Tuning a minibinder against an OmpR/PhoB-type protein

The target is an OmpR/PhoB-type domain-containing protein from Pseudonocardiaceae, and the sequence here may be only one domain of it. The site combines an exposed strand, a neighboring helix and a nonpolar patch bordered by charged residues. Every structure and binding outcome below is predicted, and none is measured.

Target sequence: MPYQFSAPLSLSTSQAAEVTVVVRVSTNNDQAPTVAARVVDAVRTAVDLPGTTLTVSVPQARTPESGELRILPLARRVFHRDGAVDLTRMEFDLLLHLARRPGQVLLRTALLSELWGLPDGVETRTLDVHVRRLRRKLGPAAELITTVRGVGYRMDGAERVTIED

Starting binder, 87 residues: QRTFTVTVSKDGKSVEASYEDDNVKMIARGSFGEDDDGNNVIVIDFYENGKQLAYVMAKIKRALSDKTLRKLMIKIILKVMRALLNQ

Predicted structure:
Amino acid sequence: MPYQFSAPLSLSTSQAAEVTVVVRVSTNNDQAPTVAARVVDAVRTAVDLPGTTLTVSVPQARTPESGELRILPLARRVFHRDGAVDLTRMEFDLLLHLARRPGQVLLRTALLSELWGLPDGVETRTLDVHVRRLRRKLGPAAELITTVRGVGYRMDGAERVTIED
Amino acid sequence: QRTFTVTVSKDGKSVEASYEDDNVKMIARGSFGEDDDGNNVIVIDFYENGKQLAYVMAKIKRALSDKTLRKLMIKIILKVMRALLNQ
Repeated sequence: MPYQFSAPLSLSTSQAAEVTVVVRVSTNNDQAPTVAARVVDAVRTAVDLPGTTLTVSVPQARTPESGELRILPLARRVFHRDGAVDLTRMEFDLLLHLARRPGQVLLRTALLSELWGLPDGVETRTLDVHVRRLRRKLGPAAELITTVRGVGYRMDGAERVTIED
Repeated sequence: QRTFTVTVSKDGKSVEASYEDDNVKMIARGSFGEDDDGNNVIVIDFYENGKQLAYVMAKIKRALSDKTLRKLMIKIILKVMRALLNQ
């Protein structure tokens, strides 16, 4: 009895490419929706990649759901699940920068300039070393800090982080 | 009088665009790279007079050359700066 062989499946070779864009506007006035709409329209016009599905979102502010990581800027104190986390001045400032812009990838150049006063184009591992030290001290909360290779760092899990005082 | 500059980093993966006239200085700073899943990521900060005005992050689940990513990043920068500068 002869076997019948199916032809190789060649129909799984193409998928629509996905492009997801997040837009955030930092102005706190009644022009914010207008500014956001202008930015979204500009992004839709600029992203002209054939064969892609484009999604553009403007995330709303998130309400914290827990105080797992608590940051007290005035006291310069950090607690993880009520345990004190002992950070250096620079580690604290780095954590606070990330926490104030949750979900945003902070550029390496911006972090180096704002925290160390270094100009653009300086090759240094200073930021990466401090992120590594900060992660080590945060323990389980280290997962809140995400690396975007070649670009910078982001704080995820904003609902788990509270900035107090 | 108006000035506009675009500067590309030596590795070609970062761009700064600067616009200045008598009323406003706007700077866009962008970089592209990869996330932990290997997707291409473009991130751009827009500043007006030293304060962050807007942020754009594009995640692209498609293999693109550095040249294509840089062109796309610059196109986004130019279109968004123009939109932000219109009255």

The binder's fifth strand pairs with the target strand from Glu18 to Ser26. Its helix lies against the target helix around Val39 and Ala46, and its sheet covers target Val105, Leu107 and Val151. Each step swaps binder residues in the parent sequence, the best design so far, and is compared with it.

Step 1 makes G30D and V56A. Gly30, in the binder's third strand, has no steady contact, while Val56, in the fifth, rests on target Val43. The variant is predicted to bind far less strongly, and the parent stays. No reliable complex emerges, so its contacts are unknown. Alanine may leave a cavity, or aspartate may crowd and charge a spot suited to glycine.

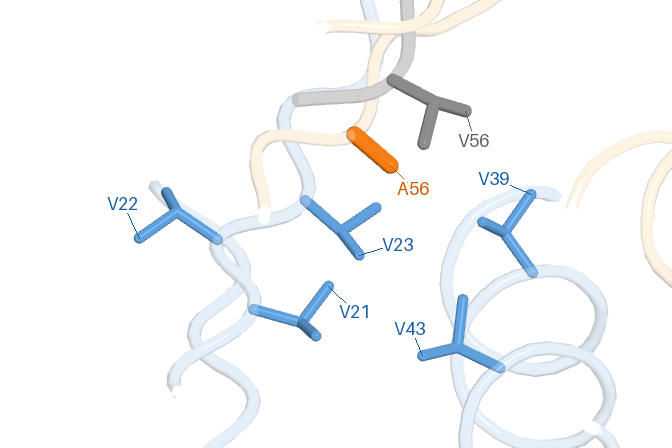
V56A near target Val21, Val23, Val39 and Val43, with the old side chain gray, the new one orange and target residues blue. Dashes in these pictures mark polar contacts in a single prediction; only those that persist from model to model count as bonds in the text.

Step 2 makes Y47F and M57F. Tyr47, in the fourth strand, has no lasting target contact. Met57, in the fifth, shares a backbone hydrogen bond with target Val22 and packs against it. Of parent and variant, neither is predicted to be the better binder, so the parent stays. Phe57 additionally reaches target Val105, and Phe47 stays clear of the target. Binder Arg29 loses its salt bridge to target Asp120, and binder Lys79 leaves target Ala42, perhaps offsetting the gain.

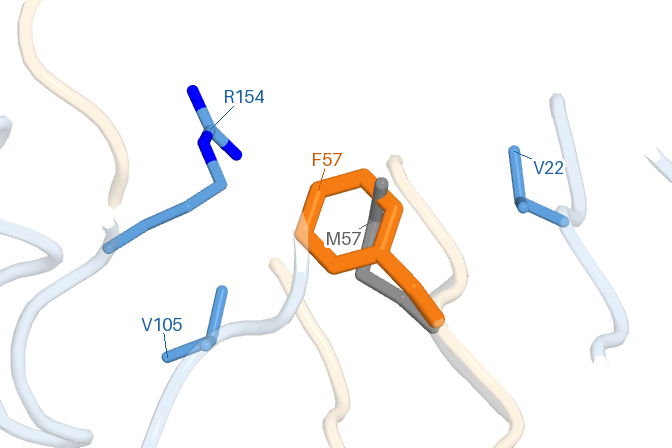
M57F with target Val22, Val105 and Arg154.

Step 3 makes R29N and L53N. Arg29, in the third strand, pairs with target Asp120, and the backbone of Leu53, in the fifth, bonds to target Ser26. Computationally, the variant binds comparably to the parent, which is retained. Asn29 drops the salt bridge, Asn53 keeps the backbone bond, and binder Val80 slips off target Ala42. The bridge seems dispensable, and backbone pairing at 53 evidently does not require leucine.

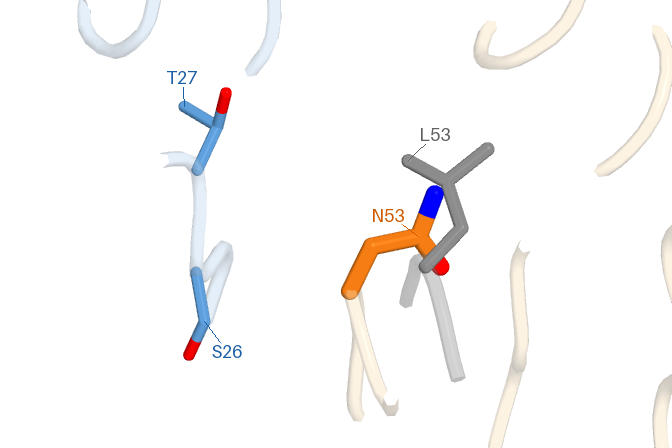
L53N with target Ser26 and Thr27.

Step 4 makes M57Y alone, replacing the methionine that lies on target Val22. This is expected to be a better binder, and it becomes the parent sequence. Tyr57 keeps the backbone bond and packs on both Val22 and target Val105. A broad ring plausibly covers these valines better than a slim, flexible chain. Phenylalanine reached both in step 2 without a gain, so the hydroxyl may matter, although that variant carried a second swap.

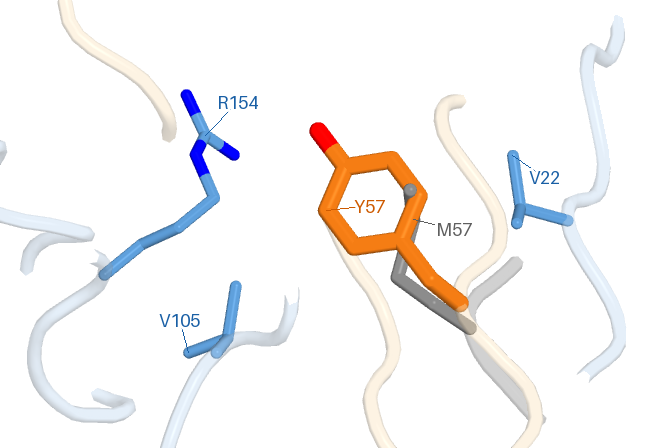
M57Y with target Val22, Val105 and Arg154.

Step 5 makes Y57D, replacing the ring that spans target Val22 and Val105. The variant is predicted to bind far less strongly, and Tyr57 stays. Asp57 keeps the backbone bond but packs on neither valine, though binder Ala58 now touches target Val21. A short, charged side chain presumably cannot cover this nonpolar surface, and strand pairing does not compensate.

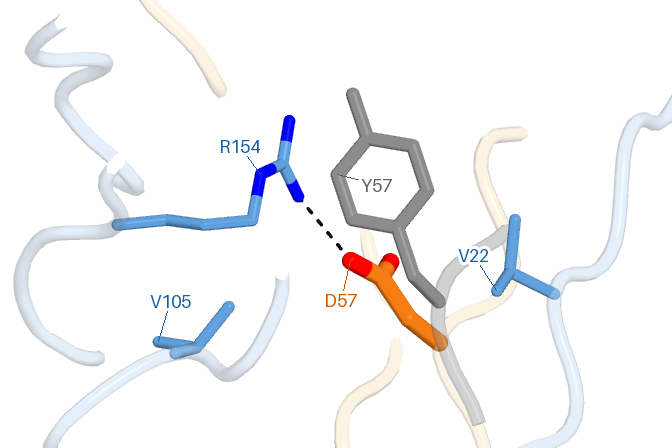
Y57D with target Val22, Val105 and Arg154.

Step 6 makes V43I in the fourth strand, where the binder's valine sits against target Val105, Leu107 and Val151. The parent is by far the better predicted binder of the two and is kept. Ile43 loses Leu107. Binder Tyr55 gains contact with target Gly103 but loses its hydrogen bond to the Val105 backbone. The fit appears so snug that one extra carbon shifts the sheet.

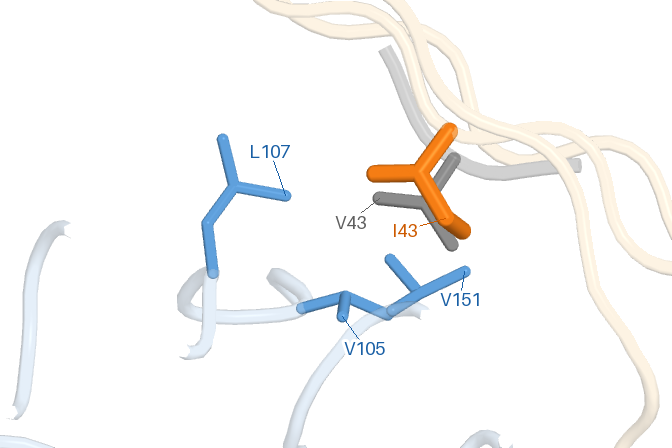
V43I with target Val105, Leu107 and Val151.

Step 7 makes R62N and V80Q. Arg62, in a loop, lies against target Ala17, and Val80, in the helix, against target Val39 and Ala42. Computationally, the variant binds very unfavorably compared with the parent and is dropped. The model cannot place it with confidence. Burying a polar glutamine between the helices is a plausible cause, but the swaps are not separated.

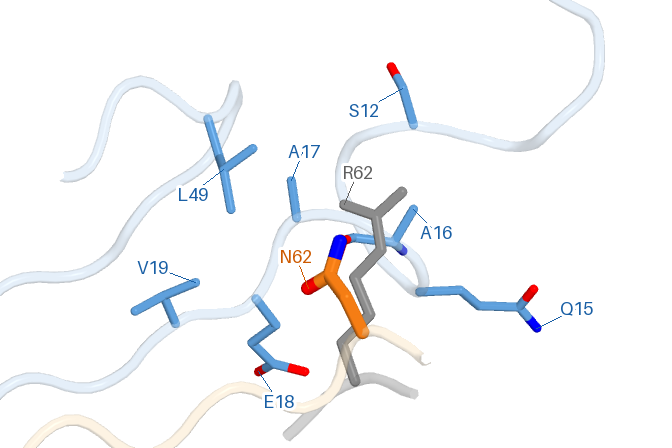
R62N near target Gln15, Ala16, Ala17 and Leu49.

Step 8 makes R29F and A58K. Arg29 forms the salt bridge to target Asp120, and Ala58, in the fifth strand, only grazes target Thr20 and Val21. The result is expected to be a much poorer binder, so the parent stands. Phe29 makes only glancing contacts, while Lys58 pushes against target Val19 and Val47. Binder Gln52 gains hydrogen bonds, but binder Ile76 loses target Val47 and binder Val41 loses target Val148. Since losing the bridge was tolerated in step 3, suspicion falls on the lysine's charge among valines, though the new ring could contribute.

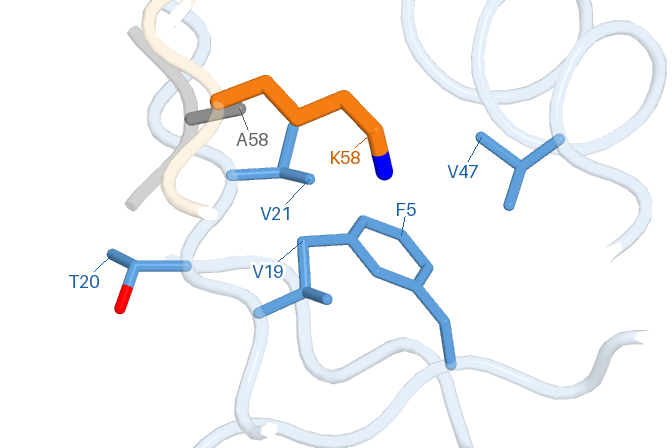
A58K with target Val19, Thr20, Val21 and Val47.

Step 9 makes K75P in the binder's helix, where the lysine leans on target Ala46. The variant is predicted to bind less strongly and is not kept. Pro75 hardly reaches Ala46, although binder Asp45 now meets target Leu107 and binder Leu72 meets target Leu49. Proline lacks a backbone hydrogen bond donor and may distort the helix.

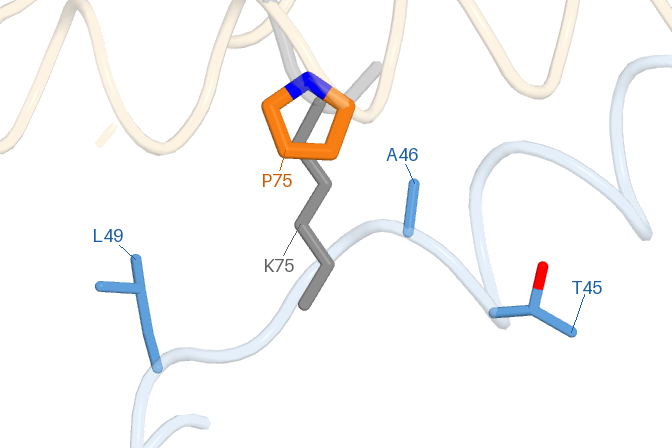
K75P with target Thr45, Ala46 and Leu49.

Step 10 makes Y57F and K61R, both in the fifth strand. Tyr57 covers target Val22 and Val105, while Lys61 holds target Glu18 through backbone pairing, packing and a salt bridge. Of the two designs, the parent is the better predicted binder and remains. Both new residues keep the old contacts, which leaves the decline unexplained. A useful hydroxyl would fit steps 2 and 4, but arginine could be responsible.

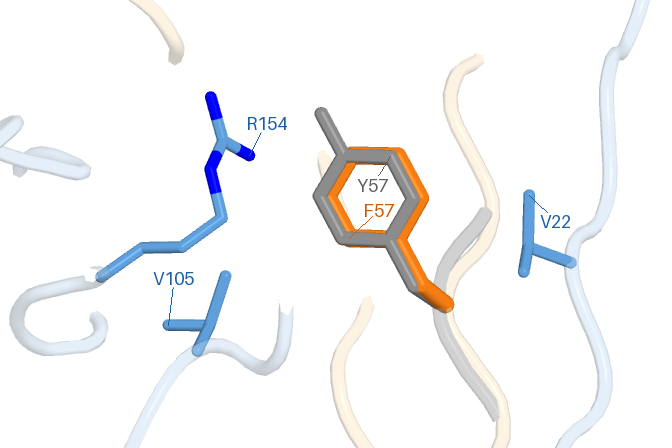
Y57F with target Val22, Val105 and Arg154.

Step 11 makes R29K and Q52E. Arg29 pairs with target Asp120, and Gln52, in the fifth strand, hydrogen bonds to target Arg101. Computationally, the variant binds favorably compared with the parent, and both swaps carry forward. Lys29 preserves its salt bridge, and Glu52 forms one with Arg101, despite the like charge of target Glu114 nearby. The new charge pair is the likelier source of the gain, though it is not tested alone.

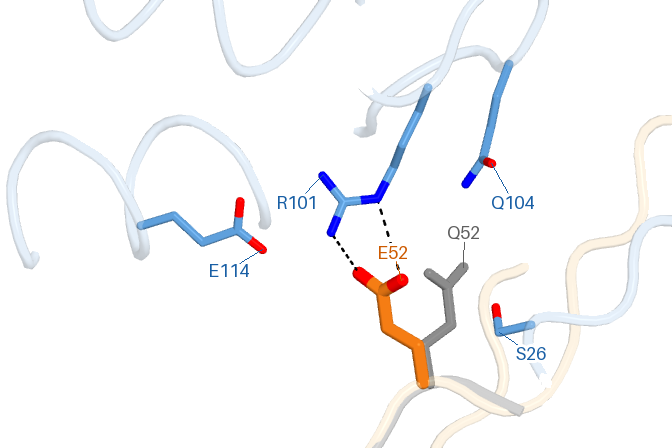
Q52E with target Ser26, Arg101, Gln104 and Glu114.

Step 12 makes A54V and R62Q. Ala54, in the fifth strand, just brushes target Arg24, Val25 and Val39, and in this parent Arg62 only skims target Ala16 and Ala17. This is expected to be a better binder, and it becomes the parent sequence. Val54 packs on Val39 and Gln62 on Ala17. Binder Tyr55 gains packing on target Val105, while binder Val56 loses target Val43. Valine suits a strand and may fill spare room, but either swap could be helping.

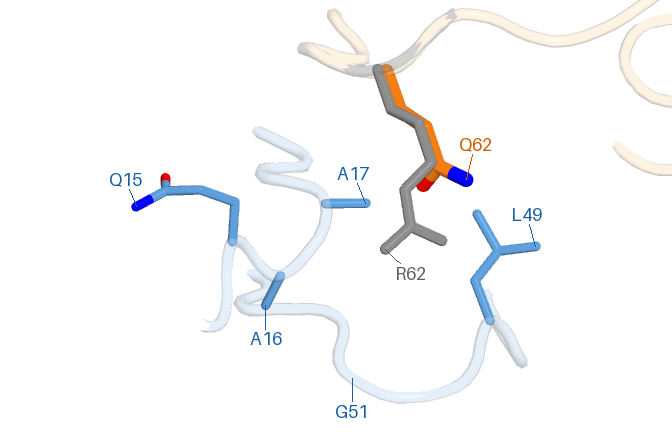
R62Q with target Gln15, Ala16, Ala17 and Leu49.

Step 13 makes S31A and Q87L. Ser31, in the third strand, rests on target Val151, and the backbone of the terminal Gln87 hydrogen bonds to target Arg38. The variant is predicted to bind more strongly, and both swaps are kept. Ala31 still touches Val151, while Leu87 trades the hydrogen bond for packing on target Val35 and Arg38. Each puts a less polar group against a valine, which may explain their joint benefit.

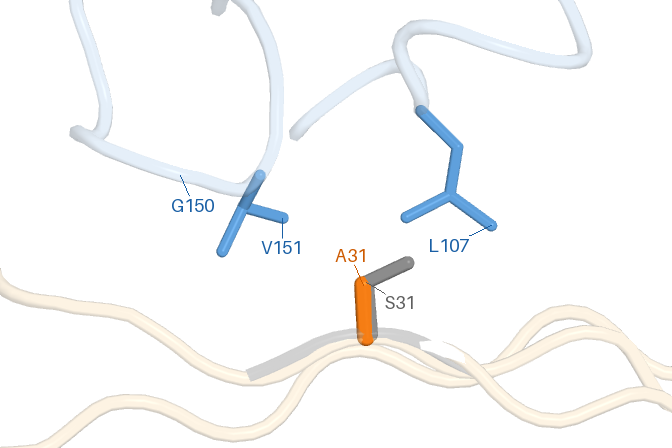
S31A with target Leu107, Gly150 and Val151.

Step 14 makes G33A and D45R. Gly33, in a loop, lightly touches target Arg149 and Val151, and Asp45, in the fourth strand, packs on target Leu107. The parent is the better predicted binder by a wide margin and stays. Ala33 presses on Arg149 and Val151. Arg45 bonds to the target's Val105 backbone but brings positive charge close to target Arg101, and binder Tyr57 gains a hydrogen bond to target Arg154. Repulsion, or crowding at the former glycine, may outweigh the new bonds.

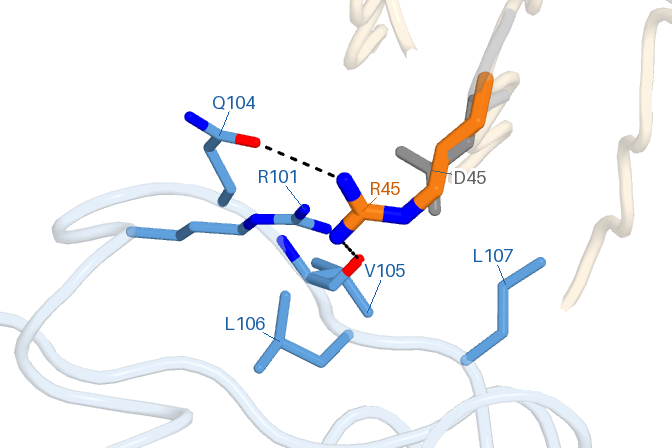
D45R with target Arg101, Val105 and Leu107.

Step 15 makes A58S and V80L. Ala58 makes slight contact with target Thr20 and Val21, and Val80 now packs only on target Val39. Computationally, the variant binds unfavorably compared with the parent and is set aside. Ser58 stays marginal, Leu80 adds target Ala42, and binder Lys59 packs on Thr20. However, binder Val41, Asp45 and Ala83 lose target Val148, Leu107 and Arg38, respectively. Leucine may wedge the binder outward, or serine may suit its nonpolar surroundings poorly.

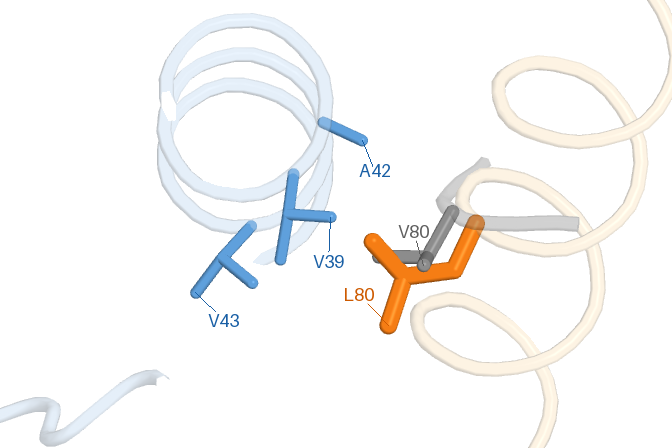
V80L with target Val39, Ala42 and Val43.

The best design is the step 13 variant, carrying R29K, S31A, Q52E, A54V, M57Y, R62Q and Q87L. It is predicted to bind far better than the starting design, with a confidently modelled interface.

Best sequence: QRTFTVTVSKDGKSVEASYEDDNVKMIAKGAFGEDDDGNNVIVIDFYENGKELVYVYAKIKQALSDKTLRKLMIKIILKVMRALLNL

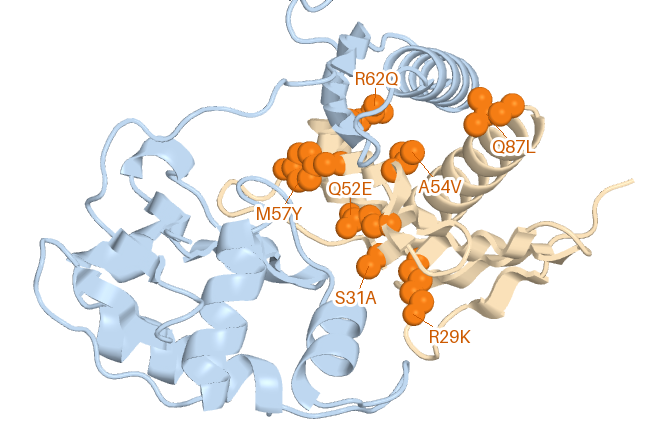
The whole final complex, with the target pale blue, the binder pale orange and side chains that differ from the start as orange spheres.

The predictions favor a binder that pairs its backbone at 53, 55, 57, 59 and 61 with the target's exposed strand, then fits side chains closely around it. The clearest preferences, each from a single swap, are tyrosine at 57 over target Val22 and Val105, and valine rather than isoleucine at 43. Tyr55 also packs on that patch and bonds to its backbone.

Evidence from paired swaps is less certain. It favors valine at 54, 56 and 80 and leucine at 87 toward the target helix, alanine at 31 and 58, and glutamine at 62. At the rim, the favored design sets Glu52 against target Arg101 and retains Glu34 against Arg149 and Lys61 against Glu18. The bridge from 29 to target Asp120 seems optional.

The predictions argue against charge at 57, extra bulk at 43 and proline at helical position 75. More tentatively, they discourage polar residues at 58 and 80, leucine at 80, positive charge at 45, and replacing the glycines at 30 and 33. An added contact is a poor guide when others are lost alongside it.